# Substitutions in a minibinder against a Rhodobacterales phasin

The starting design was a 65-residue minibinder whose two helices lay against a helical surface of its target, a phasin family protein from Rhodobacterales.

Target sequence: MTNKSTKTKSQTLQGDGMAAAMALFNPALATAWVEMMTESARFVSDRLQQDMETQRALLNCKTPAELLQVQTEFYQNAMEQYAAEANKLMEMMTQAAASHKRGYDDVPL

Starting design: MKKKKRRKKFKKELETALETIELLENRLEKFEDNDDDDEEAVEAVRRNLEFQYGDAIFAFPFIQD

Here is the predicted structure of the unmutated complex.
């Protein structure tokens, strides 16, 4: 039973100060945040490019059948991309949470 | 300043996409006056443009910086 074991986790000023300091000192969470923001920016840029391609296709359509064909392909691709991105971001958050809980007792130096 | 140049280009592309959505909506109004058989195609395109508008709104936070 030692008081030193609580010093690095929850003891800076009171309890809340240490928790805030631990959040600031958790580079795994900061890295995960940056990775998810980078992936989201890539996804949004990709969606914008796909939308612009669809716009060009729609501007070239002359018949209702052509319009329906473009729509069908757009919706299929768009729904798949959003679902895949949501799953990817969810997995990134889950992996970051798991690493956060295990990273501090598993540092190989 | 190289990040600022990329954001300007992305913002310009987003503005162009939004302007093209409005252009296509105006063309769709002319199709709506024609024929009942065309109504399904017009509605499908209208829903597509609404989806694209959603993409543009979702992109907006990434260009604010």
């Amino acid at each position: 039973m030692t008081n030193k074991s609580t010093k690095t986790k929850s003891q800076t000023l009171q309890g809340d100060g240490m928790a805030a300091a631990m959040a600031l000192f958790n580079p795994a969470l900061a890295t995960a945040w940056v990775e998810m923001m980078t992936e989201s920016a890539r996804f949004v840029s990709d969606r914008l490019q796909q939308d612009m391609e669809t716009q060009r296709a729609l501007l070239n359509c002359k018949t209702p059948a052509e319009l329906l064909q473009v729509q069908t392909e757009f919706y299929q691709n768009a729904m798949e991309q959003y679902a895949a991105e949501a799953n990817k971001l969810m997995e990134m958050m889950t992996q970051a949470a798991a690493s956060h809980k295990r990273g501090y007792d598993d540092v190989p130096l | 300043m190289k990040k600022k140049k990329r954001r300007k280009k992305f913002k310009k592309e987003l503005e162009t996409a939004l302007e093209t959505i409005e252009l296509l909506e105006n063309r769709l109004e002319k199709f709506e006056d024609n024929d009942d058989d065309d109504e399904e195609a017009v509605e499908a395109v209208r829903r597509n443009l609404e989806f694209q508008y959603g993409d543009a709104i979702f992109a907006f936070p990434f260009i604010q910086d």

On the binder's first helix, F10, L14 and L24 followed a largely hydrophobic strip running from target V44 to L59. The second helix ran back alongside it, placing V45 against target L58 and L67, F51 among target F74, Y75 and Y82, and F62 beside target V44. Binder E13, Q52 and D55 made polar links to target Q49, Q55 and R47, respectively.

All structures and effects described here were computed, not measured. Each step began from the best design so far, called the parent.

## Step 1: E13D + D65S

E13D + D65S was predicted to boost binding. The shorter aspartate on the first helix kept the hydrogen bond to target Q49 and settled against target L48 and M52, while binder T16 also reached that methionine. Binder position 65 had no lasting contact in either form, so closer packing around D13 seemed the likelier cause. Both substitutions were carried forward.

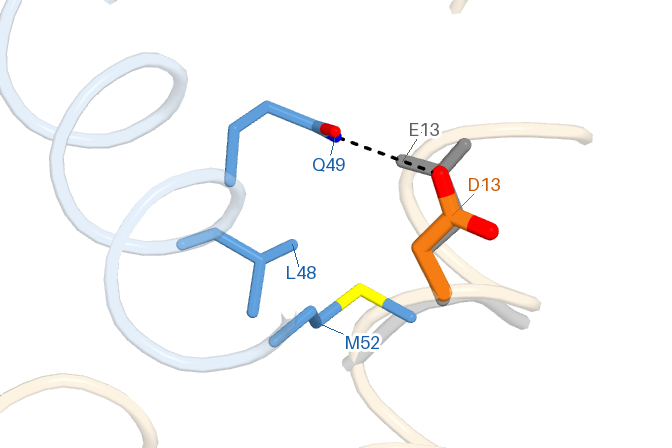
E13D, with the old side chain in gray, the new one in orange, and target L48, Q49 and M52 in blue. Dashes in these pictures mark polar contacts in a single prediction; only those that persist from model to model count as bonds in the text.

## Step 2: L49Y + F62L

With L49Y + F62L, the modelled interface deteriorated sharply, and the binder could no longer be placed reliably. In the parent's second helix, L49 had only grazed target L58, whereas F62 had covered target S40, A41 and V44. Losing that ring or accommodating a bulky tyrosine could have been responsible.

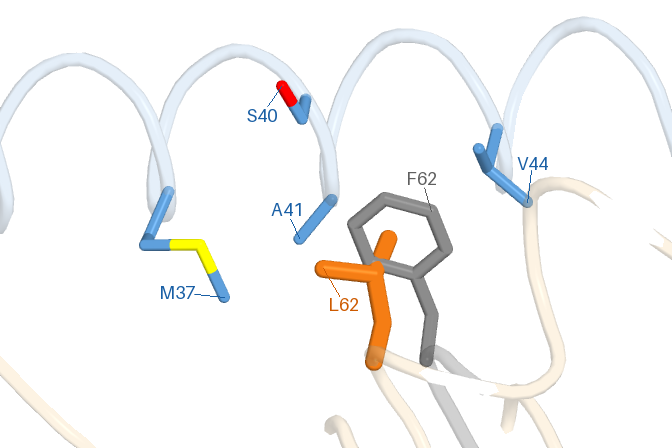
F62L beside target M37, S40, A41 and V44.

## Step 3: L14W + F62A

L14W + F62A was expected to reduce affinity. Binder L14 had rested against target L48, which the larger tryptophan only brushed. Alanine at binder position 62 kept none of the ring's steady contacts. Both helices thus lost packing, and the parent was retained.

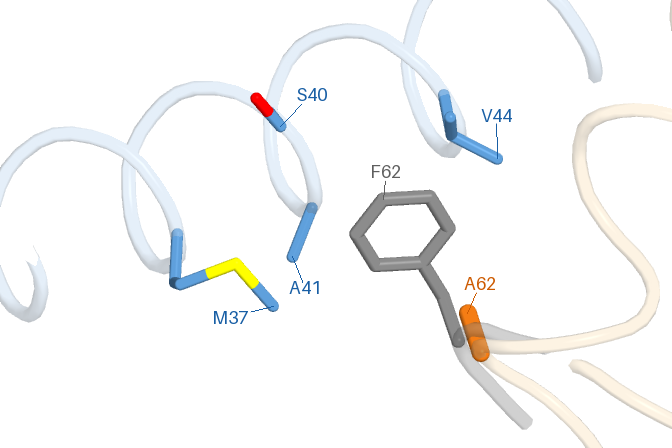
F62A with target M37, S40, A41 and V44.

## Step 4: L24F + D38F + V45Q + L49I

L24F + D38F + V45Q + L49I was predicted to diminish binding greatly and gave no dependable placement. In the parent, L24, V45 and, marginally, L49 had converged on target L58, while loop residue D38 met target P64. A polar glutamine or a larger ring may have disturbed the hydrophobic cluster, but the effects could not be separated.

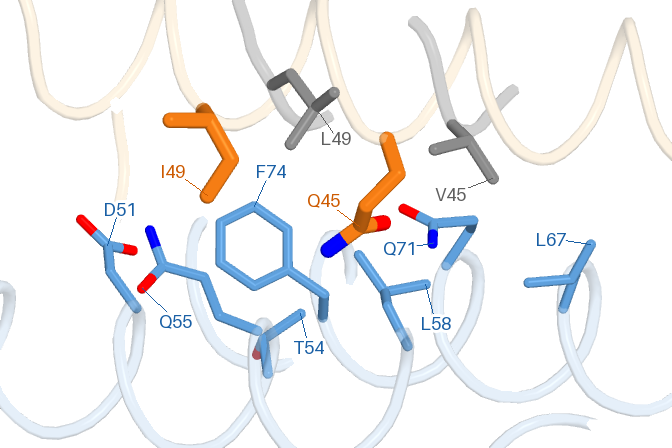
V45Q + L49I overlaid on the parent's pose, near target Q55, L58, L67 and F74.

## Step 5: R47M + Q52R

R47M + Q52R was expected to hurt badly, leaving the binder's position uncertain. Binder R47 had made a backbone hydrogen bond with target Y75. Binder Q52 had fitted against target D51 and F74 while hydrogen-bonding to target Q55. Arginine might have been too long for that site, despite the acidic neighbor.

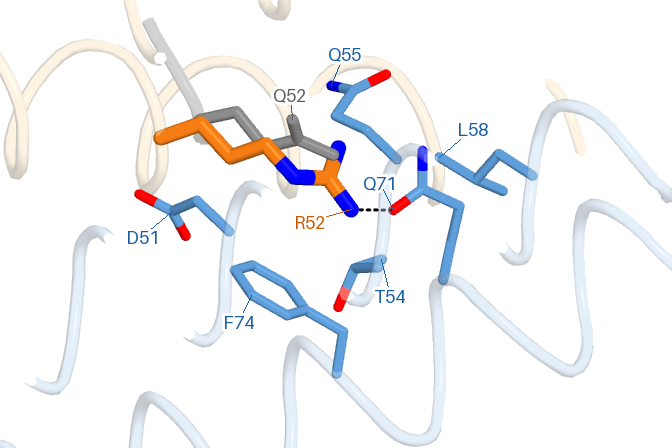
Q52R among target D51, Q55 and F74.

## Step 6: T20V + D38T + F51Q + F62M

Predicted binding fell steeply with T20V + D38T + F51Q + F62M, and no trustworthy arrangement emerged. The substitutions removed two binder rings, including F51 from its seat against target F74, A78 and Y82. Lost aromatic packing was a plausible cause, although the binder residues facing target Q55 and P64 changed too.

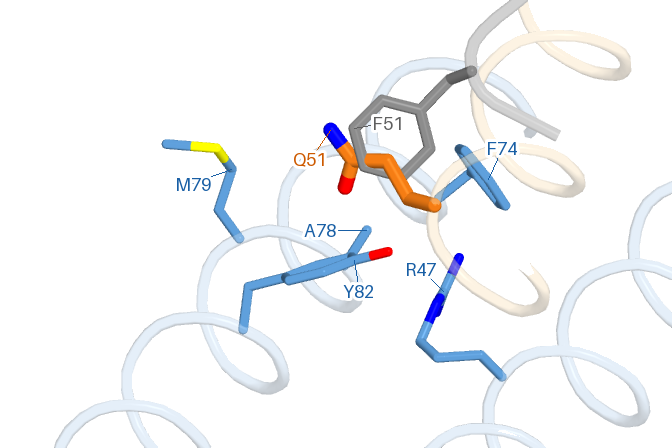
F51Q overlaid on the parent's pose, near target F74, A78 and Y82.

## Step 7: F10L + N48I

The modelled interface improved greatly with F10L + N48I. Binder L10 preserved the phenylalanine's contacts with target V44, S45 and L48. On the second helix, I48 gave up the asparagine's hydrogen bond to target Q71, stayed against target Q71 and F74, and added target L58 and V70. Binder Q52 also gained a hydrogen bond to the backbone of target D51.

Isoleucine probably suited these mostly nonpolar surroundings better than an amide, which is costly to remove from water, though neither substitution was tested alone. Both entered the parent.

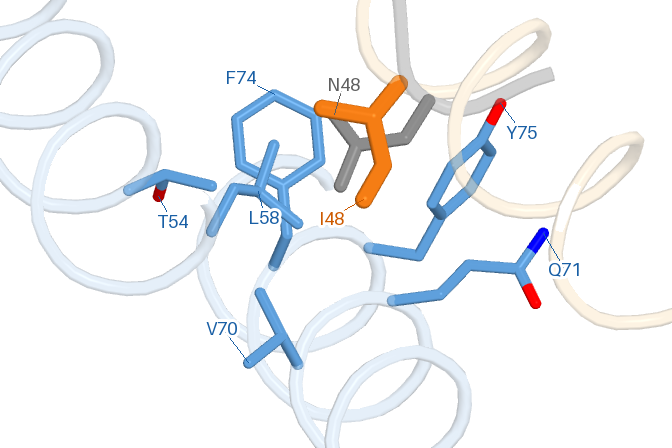
N48I among target L58, V70, Q71 and F74.

## Step 8: A44F + F51M

A44F + F51M was expected to reduce affinity substantially. Binder F44 added target L68 to its contact with target Q71, while M51 kept most of the ring's partners but lost target M79. Elsewhere, some contacts formed and others broke, including that of binder L14 with target L48. The new bulk may have shifted the helices, or flexible methionine may have fitted the aromatic patch less well.

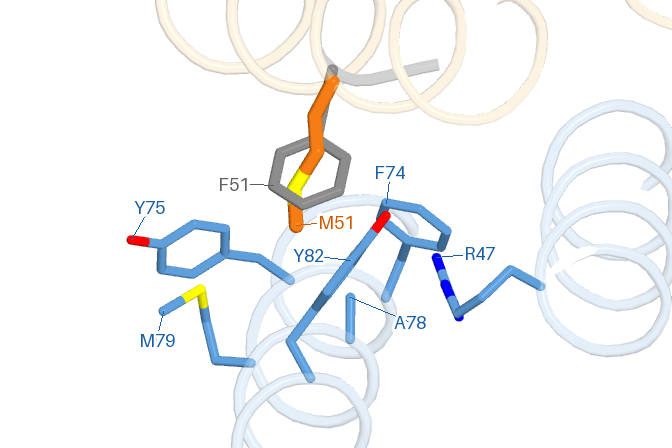
F51M beside target F74, Y75, A78, M79 and Y82.

## Step 9: R7A + A17V + D55E + I63A

R7A + A17V + D55E + I63A was expected to enhance affinity. Binder V17 added packing against target M52 and retained the backbone hydrogen bond with target Q55. Binder E55 kept the salt bridge to target R47 and the hydrogen bond to target Y82, and now lay against that tyrosine. It stopped pressing on target D51, although the two negative charges remained close.

Binder positions 7 and 63 had no persistent contacts before or after, making V17 and E55 the more plausible contributors. All four substitutions were carried forward.

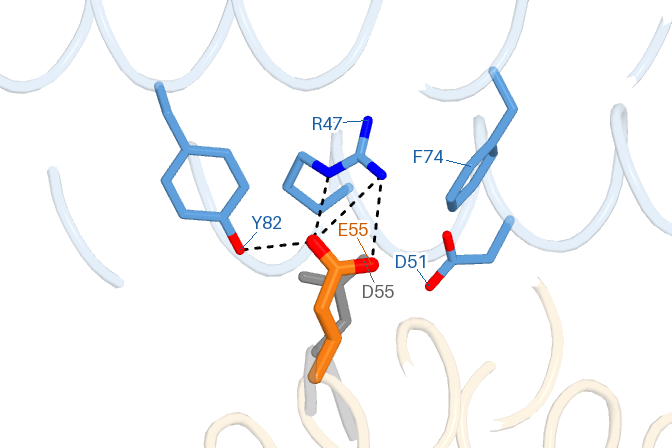
D55E with target R47, D51, F74 and Y82.

## Step 10: K2S + A44T

K2S + A44T left predicted binding essentially unchanged and was not kept. Binder position 2 remained unengaged, while T44 touched target L67 as well as Q71. Binder D38, E40 and A41 lost contacts around target P64 and L68, perhaps offsetting the gain.

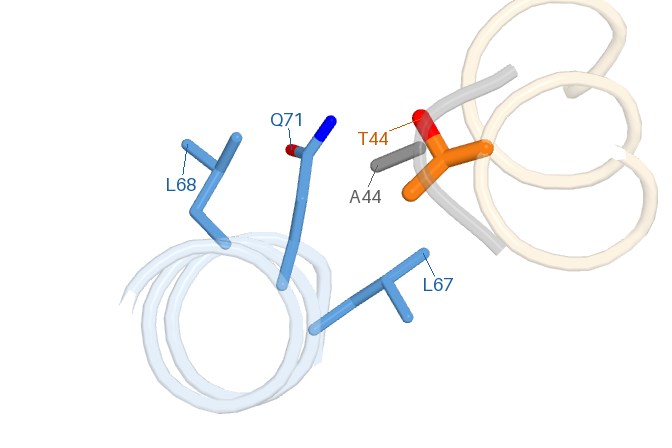
A44T near target L67, L68 and Q71.

## Step 11: R27L + A44Q

R27L + A44Q was expected neither to help nor to hurt, so the parent stayed. Binder position 27 still only skimmed target L59, and Q44 met target Q71 as alanine had. Both positions appeared to tolerate a change of chemistry.

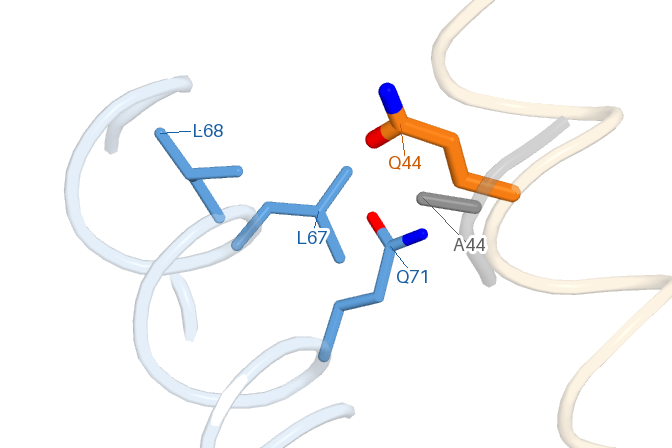
A44Q near target L67, L68 and Q71.

## Step 12: D13Y + A59V

D13Y + A59V was predicted to diminish binding. Binder Y13 retained the aspartate's partners, including the hydrogen bond to target Q49, and V59 reached target V44 as well as L48. Farther away, binder K3 lost its salt bridge to target D16. The local contacts offered no clear explanation for the decline.

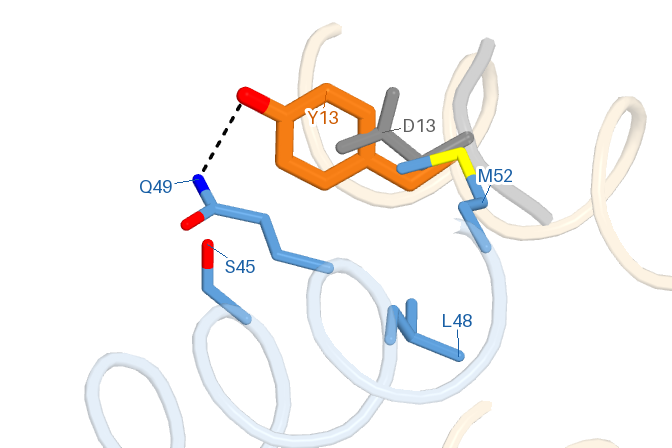
D13Y beside target S45, L48, Q49 and M52.

## Step 13: L10Q + D13N + L24F + R47K

The modelled interface deteriorated markedly under L10Q + D13N + L24F + R47K. Binder Q10 exchanged packing against target V44 for a hydrogen bond to the backbone of target A41. Binder N13 lost the hydrogen bond to target Q49, and F24 lost touch with target Q55. Because binder K47 preserved the backbone bond with target Y75, the damage probably lay along the first helix.

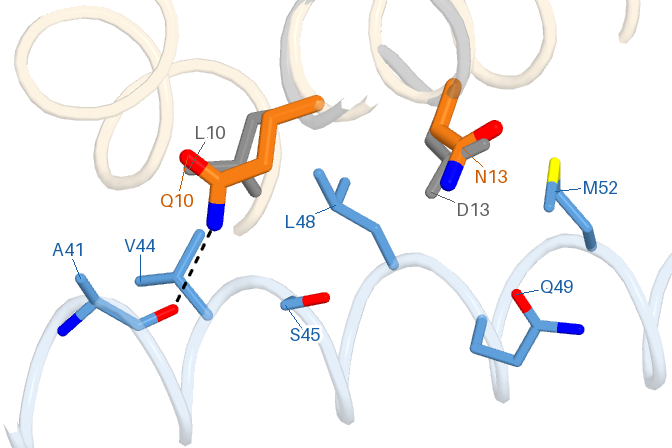
L10Q + D13N with target A41, V44, S45, L48, Q49 and M52.

## Step 14: D38A + F51R

A large drop in affinity was expected for D38A + F51R, whose bound position could not be established. Binder D38 had contacted target P64, and F51 had nestled among target F74, Y75 and Y82. Arginine probably replaced the ring's packing poorly while bringing a charge into that patch, though the loop substitution could also have mattered.

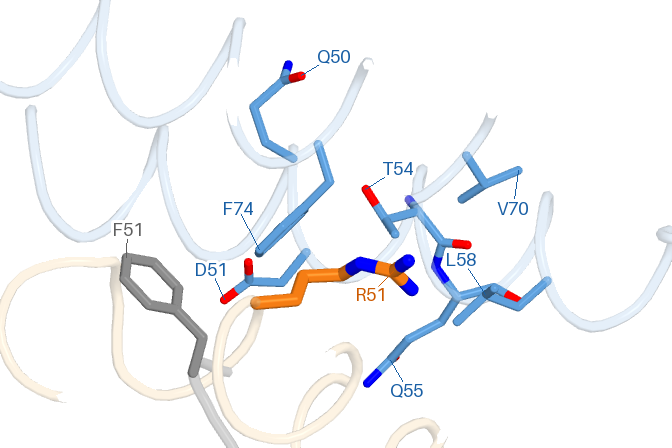
F51R overlaid on the parent's pose, with target D51, T54, Q55 and F74.

## Step 15: K3L + A44T

With K3L + A44T, the modelled interface was about as good as the parent's, which was retained. Binder L3 lost the salt bridge to target D16, T44 moved from target Q71 to L68, and binder R27 engaged target L59. The salt bridge therefore seemed dispensable, or at least replaceable by contacts elsewhere.

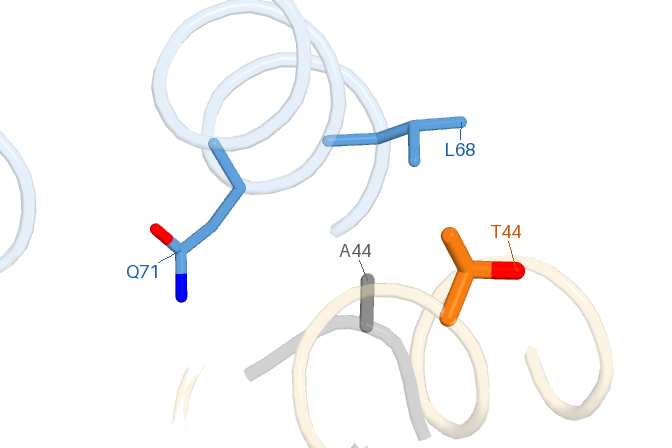
A44T beside target L68 and Q71.

## Step 16: K9L + L14V + Q52S + E55N

K9L + L14V + Q52S + E55N was predicted to diminish binding severely. Binder position 9 lost already marginal contacts, and the shorter V14 scarcely reached target L48. Binder S52 lost the glutamine's hydrogen bonds and its packing against target F74. Neutral N55 hydrogen-bonded to target D51 and Y82 but gave up the salt bridge to target R47. Reduced reach and lost charge probably both contributed.

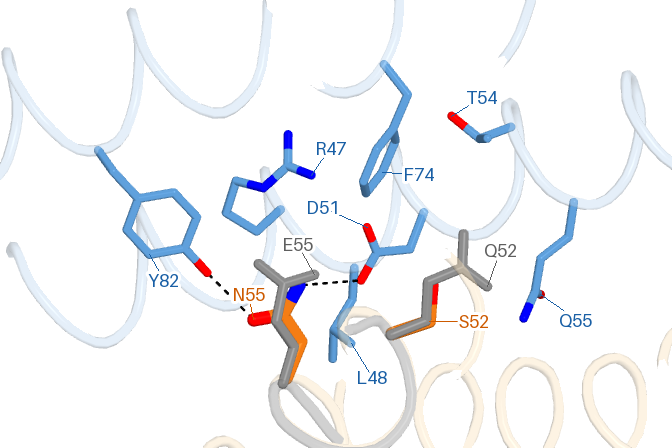
Q52S + E55N among target R47, D51, Q55, F74 and Y82.

## The final design

The best design came from step 9 and carried R7A + F10L + E13D + A17V + N48I + D55E + I63A + D65S. Its interface was modelled with confidence, and it was predicted to bind far better than the starting design.

Final sequence: MKKKKRAKKLKKDLETVLETIELLENRLEKFEDNDDDDEEAVEAVRRILEFQYGEAIFAFPFAQS

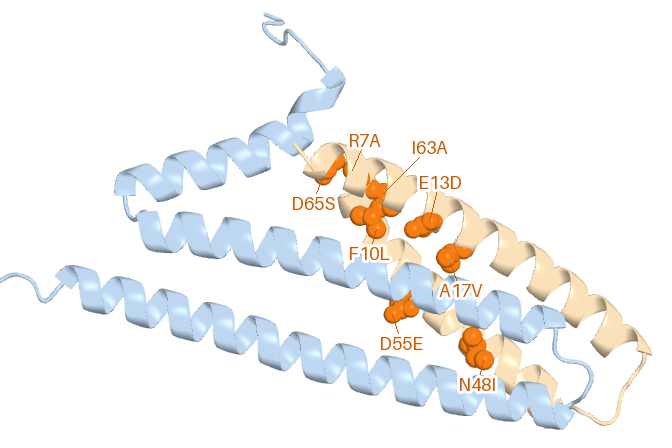
The final complex, with the target in pale blue, the binder in pale orange, and side chains that differ from the start as orange spheres.

## What this target wants from a binder

Along the binder's first helix, the predictions favored aliphatic side chains at L10, L14, V17 and L24, facing target V44, L48, M52 and L58, with a short acidic D13 beside target Q49. On the second helix, they favored hydrophobic V45 and I48 near target L58, phenylalanine at 51 against target F74, Y75 and Y82, and another at 62 near target V44. Within this mostly nonpolar surface, binder Q52 supplied hydrogen bonds to target D51 and Q55, and acidic E55 engaged target R47 and Y82.

The predictions disfavored designs that replaced binder F51, F62 or Q52, put glutamine at 10 or 45, resized L14, enlarged L24, or removed the charge at 13 or 55. Binder positions 2, 3 and 27 were more forgiving, and 44 accepted threonine or glutamine. Because substitutions always came in groups, each of these preferences remained an inference.